User: A phenylalanine sits on a strand of my target, a DUF4402 domain-containing protein from Sphingomonas. How does my 85-residue minibinder meet it?

Target: MRFNICLAAIAATVALASPAAAQTSASAQAEARGLVLQPLTLTRVDDLDFGTVLASATAGSVTINENTGSRSVAGGVTAVATGPGQRALFTGAGTPGQQVSLSMTTPTFLISGPNAIAVTSMSLDAGGATTRTIGATGTFDVGVGGVFAIAANQPNGLYTASFDLTAQYP

Starting binder: SEERRRREREYQRELRRLREEMERHFDEIANNPGGYEPLLTRMAVLLQRAGDQKLADMVRDVMLASAEERRRLLREFLEEIRRQQ

Here is the predicted structure of the unmutated complex.
């Protein structure tokens, strides 16, 4: 039995040792990936403004609807038609189709010098949804409304406070 | 900074002063807050300007409270101030 014939027989025996059971190499596939997004921007278009109202000896309230911007009044408050108010409006921009998460700080009072108006609530449009989808044009809108408690004999003045809306990619 | 600490001391001093005045009139405020609108409003303005959101929300709830809840909410408000001081 010569070296070449014995090696051929040994090579055949090595083949019977099953390559699946005695494999000296292995391979696996993996994916490399990453997501690049456009910078998120948020711009104030309109302030929240409950408009011009008259107080009386009876307390009441003013409501600005977060979806429509419509004002309503209750109790001793009278609306002045030439000052109808408006909802706040914000326009955001980013990568189309991406979701954004919203958060909002709310002032507890509007202030005019030594005087205050209680903010009963402030509300995001779209049923209060805090998740929005950036539109196909790369934009989205956010409306904000509120309810303001007007005390009996509320002192006249311009009542103001600031609030922040924040948008972020989740 | 020394200026920030001075402003904080002034805030805490005024907050304590208004708390003590509200405690002196606790039953009156709980029963008829209309006679104490100036005191409640001074507290509200102080808290809003300081950015003390929790206390500002609590005093707003006192100011808007129904007769049934006002005494409890007023007590909770004043106790929260004491806990912070």
């Amino acid at each position: 039995m010569r070296f070449n014939i014995c090696l051929a027989a040994i090579a055949a025996t090595v083949a019977l040792a099953s390559p699946a059971a005695a494999q000296t190499s292995a391979s696996a596939q993996a994916e490399a990936r990453g997501l690049v997004l456009q910078p998120l921007t948020l711009t104030r278009v309109d302030d929240l403004d409950f408009g011009t109202v008259l107080a009386s000896a009876t307390a009441g309230s003013v409501t600005i609807n977060e979806n429509t911007g419509s004002r309503s009044v209750a109790g001793g408050v009278t609306a002045v038609a030439t000052g109808p108010g408006q909802r706040a409006l914000f326009t955001g921009a980013g990568t189309p189709g991406q979701q954004v998460s919203l958060s909002m700080t709310t002032p507890t009072f509007l202030i005019s010098g030594p005087n205050a108006i209680a903010v009963t609530s402030m509300s995001l449009d779209a049923g209060g949804a805090t998740t929005r989808t950036i539109g196909a044009t790369g934009t989205f809108d956010v409306g904000v409304g509120g309810v303001f408690a007007i005390a009996a004999n509320q002192p006249n003045g311009l009542y103001t406070a600031s609030f922040d809306l924040t948008a972020q990619y989740p | 900074s020394e200026e920030r600490r001075r402003r904080e001391r002034e805030y805490q001093r005024e907050l304590r002063r208004l708390r003590e005045e509200m405690e002196r009139h606790f039953d009156e405020i709980a029963n008829n807050p209309g006679g104490y609108e100036p005191l409640l409003t001074r507290m509200a303005v102080l808290l809003q300007r300081a950015g003390d959101q929790k206390l500002a929300d609590m005093v707003r709830d006192v100011m808007l409270a129904s007769a049934e809840e006002r005494r409890r909410l007023l007590r909770e408000f004043l106790e929260e101030i004491r806990r912070q001081q």

Expert: That residue is the target's F109, surrounded by A44 and Q48 from binder helix 2 and V59, R60 and M63 from helix 3. Every structure and binding effect here is a computed prediction, not a measurement. In what follows, residues numbered above 100 are the target's and the others are the binder's.

User: What does Q48M/Q53S do?

Expert: Predicted binding is greatly reduced. Binder Q48 lies against F109 and I111 and hydrogen-bonds to the backbone of T108 and F109, while Q53, on helix 3, bonds to T108 and the T106 backbone. The variant has no reliable placement, plausibly because methionine lacks glutamine's amide and serine lacks its reach.

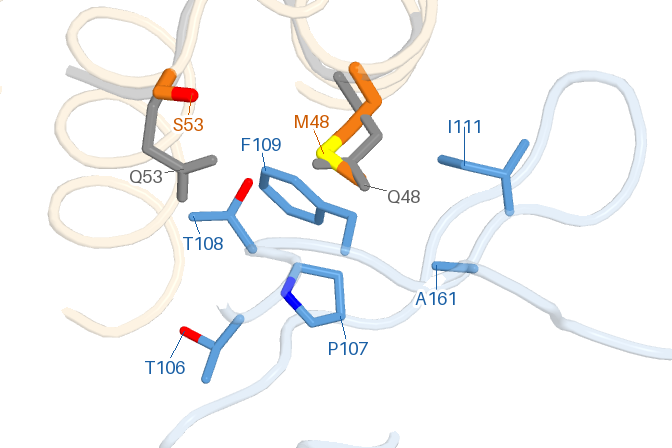
Q48M/Q53S near target T106, T108, F109 and I111, with old side chains gray, new ones orange and target residues blue. Only one of the repeated predictions is pictured each time, with dashes for its possible hydrogen bonds; some don't hold up in repeat predictions, and the text doesn't count them.

User: And D57L/L64F, on helix 3?

Expert: This pair is expected to hurt badly. Leucine cannot keep D57's hydrogen bond to T108, and phenylalanine adds bulk where L64 rests on A118. No dependable complex emerges, and either substitution could be responsible.

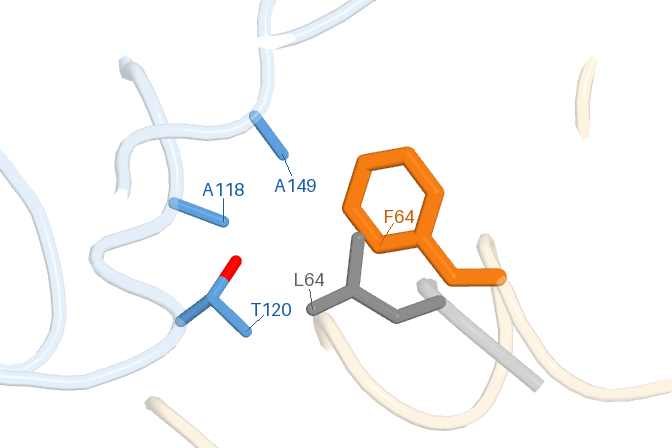
L64F laid onto the earlier pose, beside target A118, T120 and A149.

User: How about A44S/M63F?

Expert: It is predicted to destabilize the complex severely, leaving the docking uncertain. Both original residues touch F109. A polar hydroxyl or a rigid ring may fit there less well than alanine's methyl and flexible methionine.

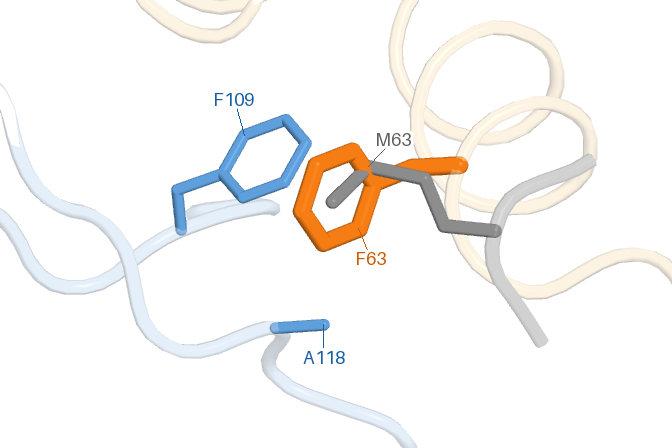
M63F with target F109 and A118.

User: What about A44K?

Expert: Predicted binding is sharply reduced, with no trustworthy pose. A44 fits against the F109 ring, where a long, charged lysine probably finds neither room nor a partner for its charge.

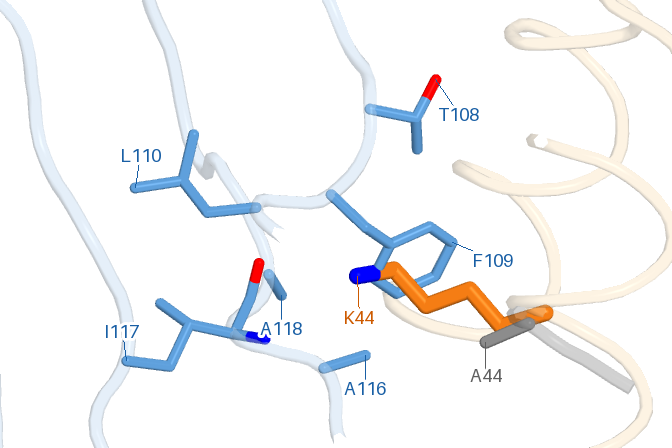
A44K laid onto the earlier pose, near target T108, F109 and A116.

User: And Q53H?

Expert: That is expected to hurt considerably. Glutamine's hydrogen bonds to T106 and T108 disappear, and histidine makes no lasting target contact. Its ring may be unable to present polar atoms at the same angles.

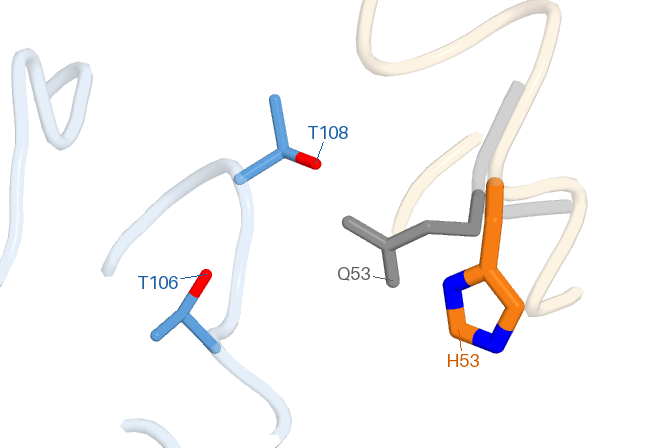
Q53H with target T106 and T108.

User: What happens with Q48L?

Expert: It is predicted to destabilize the complex greatly, and the binder cannot be placed reliably. Leucine is suited to nonpolar packing, but its side chain cannot bond to the backbone of T108 and F109. That suggests the Q48 amide matters.

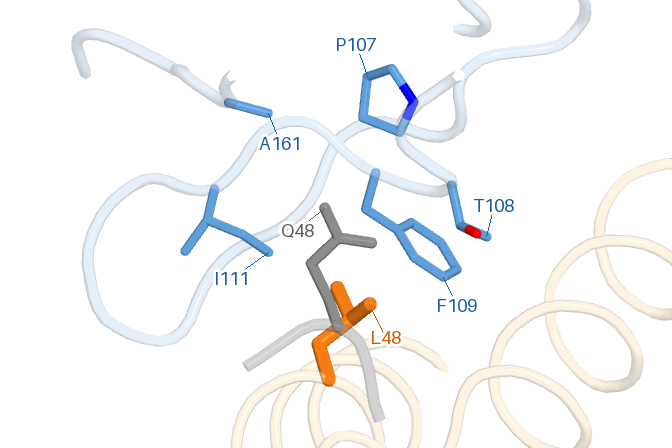
Q48L with target T108, F109 and I111.

User: And A44S/R49Q?

Expert: Predicted binding is much reduced, again without a settled pose. Serine brings polarity next to F109, and glutamine may fall short of the G113 backbone that R49 bonds to from helix 2. Their effects cannot be separated here.

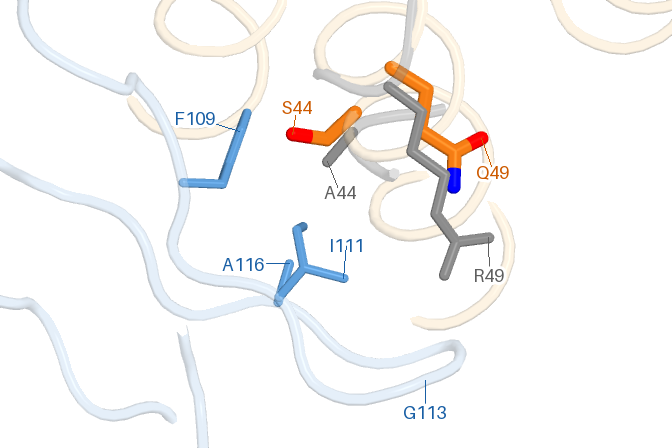
A44S/R49Q laid onto the earlier pose, near target F109, I111 and G113.

User: What does T41G/V59L do?

Expert: Predicted binding is improved, and this variant becomes the parent sequence, the base for further substitutions. On helix 2, T41 leans on N115, whereas glycine only grazes P114, N115 and A116. L59 keeps valine's contact with F109.

Binder R42 gains a backbone-to-backbone hydrogen bond with P114, and E37 reaches Q154 and P155, while the bonds from R49 to G113, Q53 to T106 and D57 to T108 are lost. Glycine may let the helix approach more closely and leucine may fill space better, but neither is tested alone.

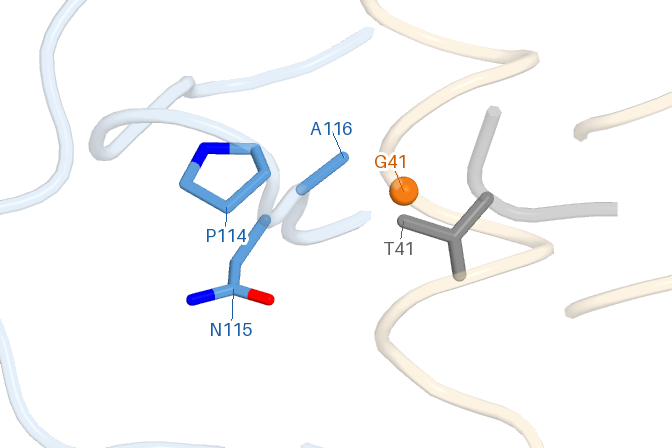
T41G with target P114, N115 and A116.

User: How does A44W/A56K fare?

Expert: It is expected to hurt severely, and no credible docking results. A44 touches F109 and A56, on helix 3, touches T108, so large replacements probably hold the helices away from the target.

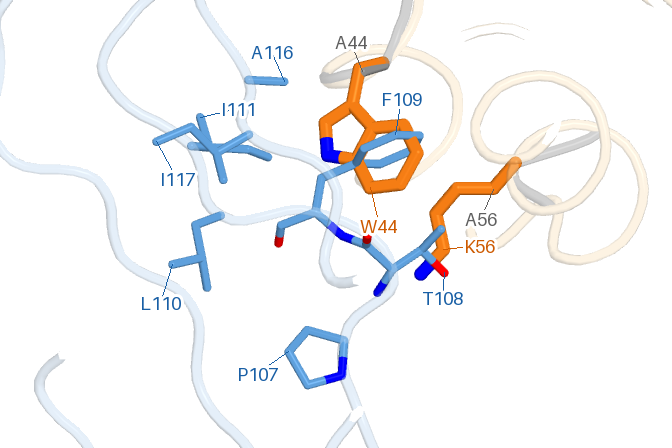
A44W/A56K laid onto the earlier pose, near target T108, F109 and I111.

User: And G41N?

Expert: Predicted binding is greatly reduced. Where glycine skims P114 through A116, asparagine contacts P107 and F109 and bonds to the backbone of T108 and F109. These contacts belong to a different pose, which suggests the parent arrangement accommodates asparagine poorly.

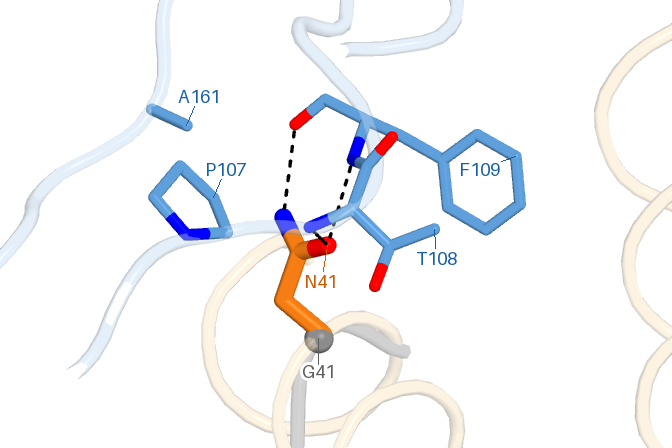
G41N with the old binder laid onto the new pose, near target P107, T108 and F109.

User: What about A44Y?

Expert: This is predicted to destabilize the complex strongly, with no clear placement. As with lysine, the likely problem is too much side chain in alanine's small space against F109.

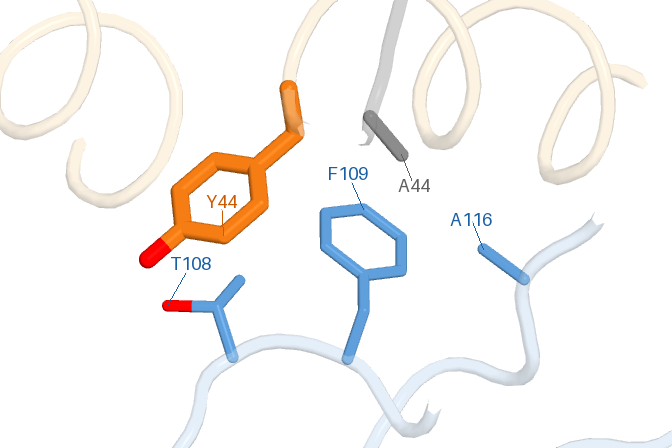
A44Y with target T108, F109 and A116.

User: And E37I, in the loop before helix 2?

Expert: Predicted binding is essentially unchanged, so the parent sequence keeps E37. Isoleucine still touches P155 but gives up the hydrogen bond to Q154, which therefore seems dispensable.

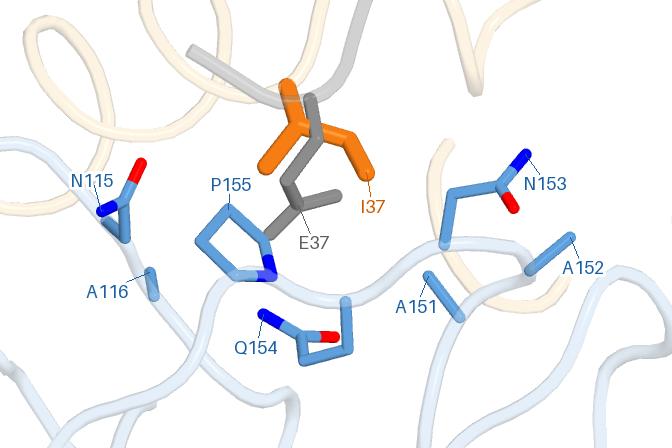
E37I with target Q154 and P155.

User: What does N31D do, on helix 1?

Expert: It is expected to help, and joins the parent sequence. Neither residue has a steady target contact, so direct interactions do not explain the gain. Nearby, binder Y36 gains a hydrogen bond to N115, a backbone bond with A152 and packing against P155, while E37 lets go of Q154 and P155. Aspartate may favor a different loop arrangement.

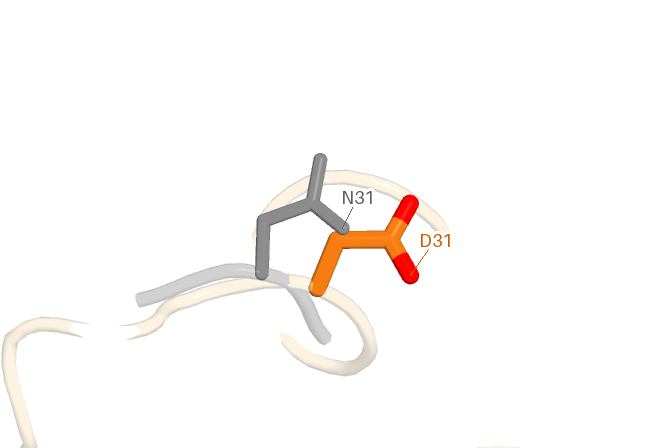
N31D, with no target residue close enough to draw.

User: How about E14Q/Q53R?

Expert: The pair is predicted to stabilize the complex, and both substitutions carry forward. Position 14, on helix 1, makes no consistent target contact either way. Q53 bonds to T108 in the parent sequence, whereas R53 bonds to the T106 backbone. Arginine's long, flexible reach may suit this spot better than histidine's ring, though E14Q could also contribute.

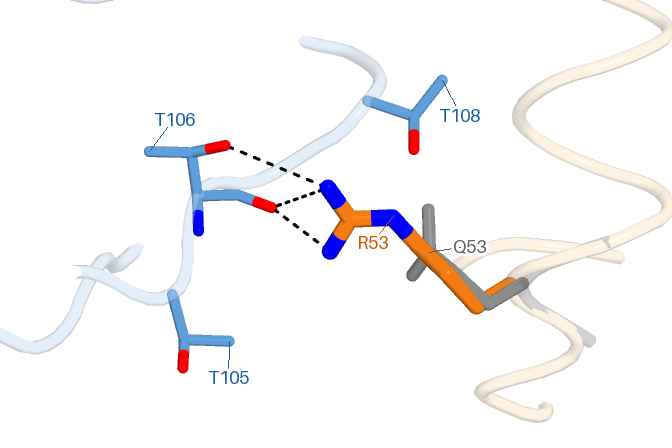
Q53R with target T105, T106 and T108.

User: And D57Y?

Expert: Predicted binding is reduced. In the current parent sequence D57 again hydrogen-bonds to T108. Tyrosine only brushes that residue, and R53 loses its bond to T106, perhaps because the ring disturbs the neighboring arginine.

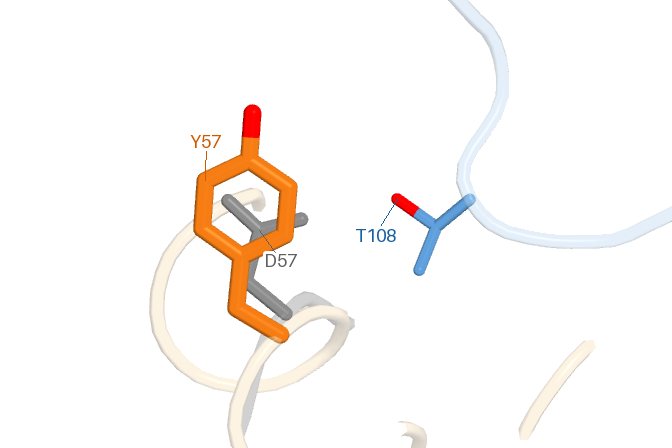
D57Y with target T108.

User: What about D57K/M63I?

Expert: Predicted binding is about unchanged, and the parent sequence stays. Lysine hardly reaches T108, isoleucine maintains the F109 contact, and L64 slips off A118. Unless M63I compensates, the D57 hydrogen bond looks nonessential, so its loss alone probably does not explain D57Y.

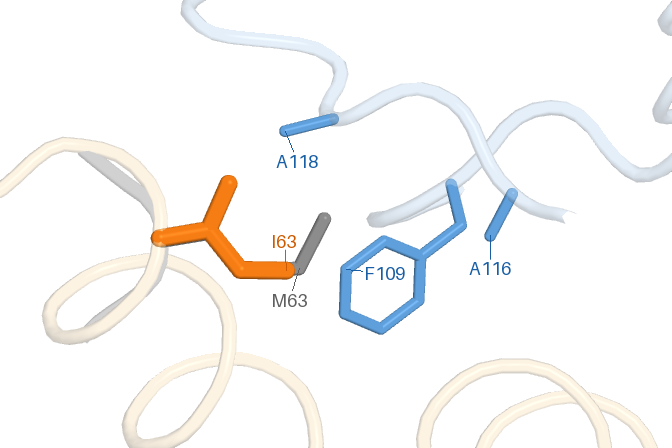
M63I with target F109, A116 and A118.

User: And L64E?

Expert: It is expected to hurt a great deal. Leucine rests against A118 and T120, while glutamate touches A118 and A149 and hydrogen-bonds to T120. In the binder's loop, E37 regains P155, but G34 loses its backbone bond with A152 and Y36 loses its hold on N115. The new hydrogen bond probably cannot repay those losses and the cost of placing a charge among alanines.

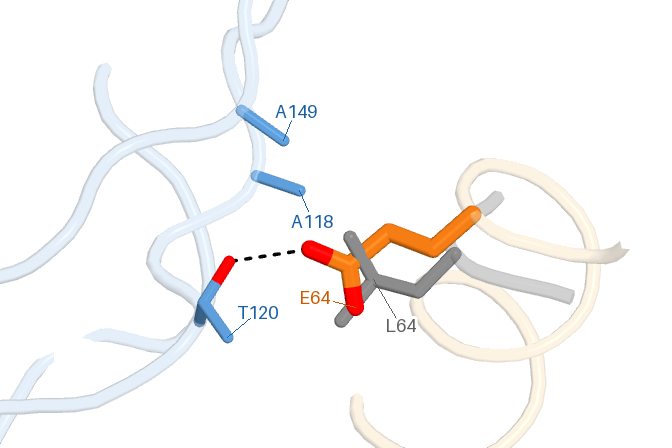
L64E with target A118, T120 and A149.

User: Which design comes out best overall?

Expert: The one carrying E14Q/N31D/T41G/Q53R/V59L. Its predicted binding is greatly improved over the start, and its interface is modelled with confidence.

Final binder: SEERRRREREYQRQLRRLREEMERHFDEIADNPGGYEPLLGRMAVLLQRAGDRKLADMLRDVMLASAEERRRLLREFLEEIRRQQ

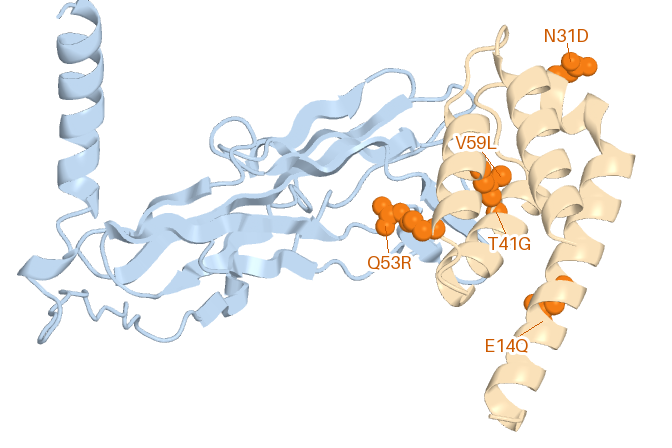
The final complex, with the target pale blue, the binder pale orange and side chains that differ from the start as orange spheres.

User: What does this target want from a binder?

Expert: The predictions favor a close, largely nonpolar fit around target F109: a small alanine at binder position 44, leucine at 59 and methionine at 63, where isoleucine is tolerated alongside D57K. Around that core, they favor long polar side chains that reach the target's backbone, with Q48 bonding to T108 and F109, R53 to T106 and R60 to V119, although R60 is never varied.

At the edges, the preferred design has leucine at 64 against A118 and T120, glycine at 41 (introduced together with L59), and a loop in which G34 and Y36 bond to the A152 backbone while the tyrosine lies against N115 and P155. Position 37 appears more forgiving.

The predictions argue against bulk at 44, a nonpolar replacement for Q48, asparagine at 41, histidine at 53, tyrosine at 57 and glutamate at 64.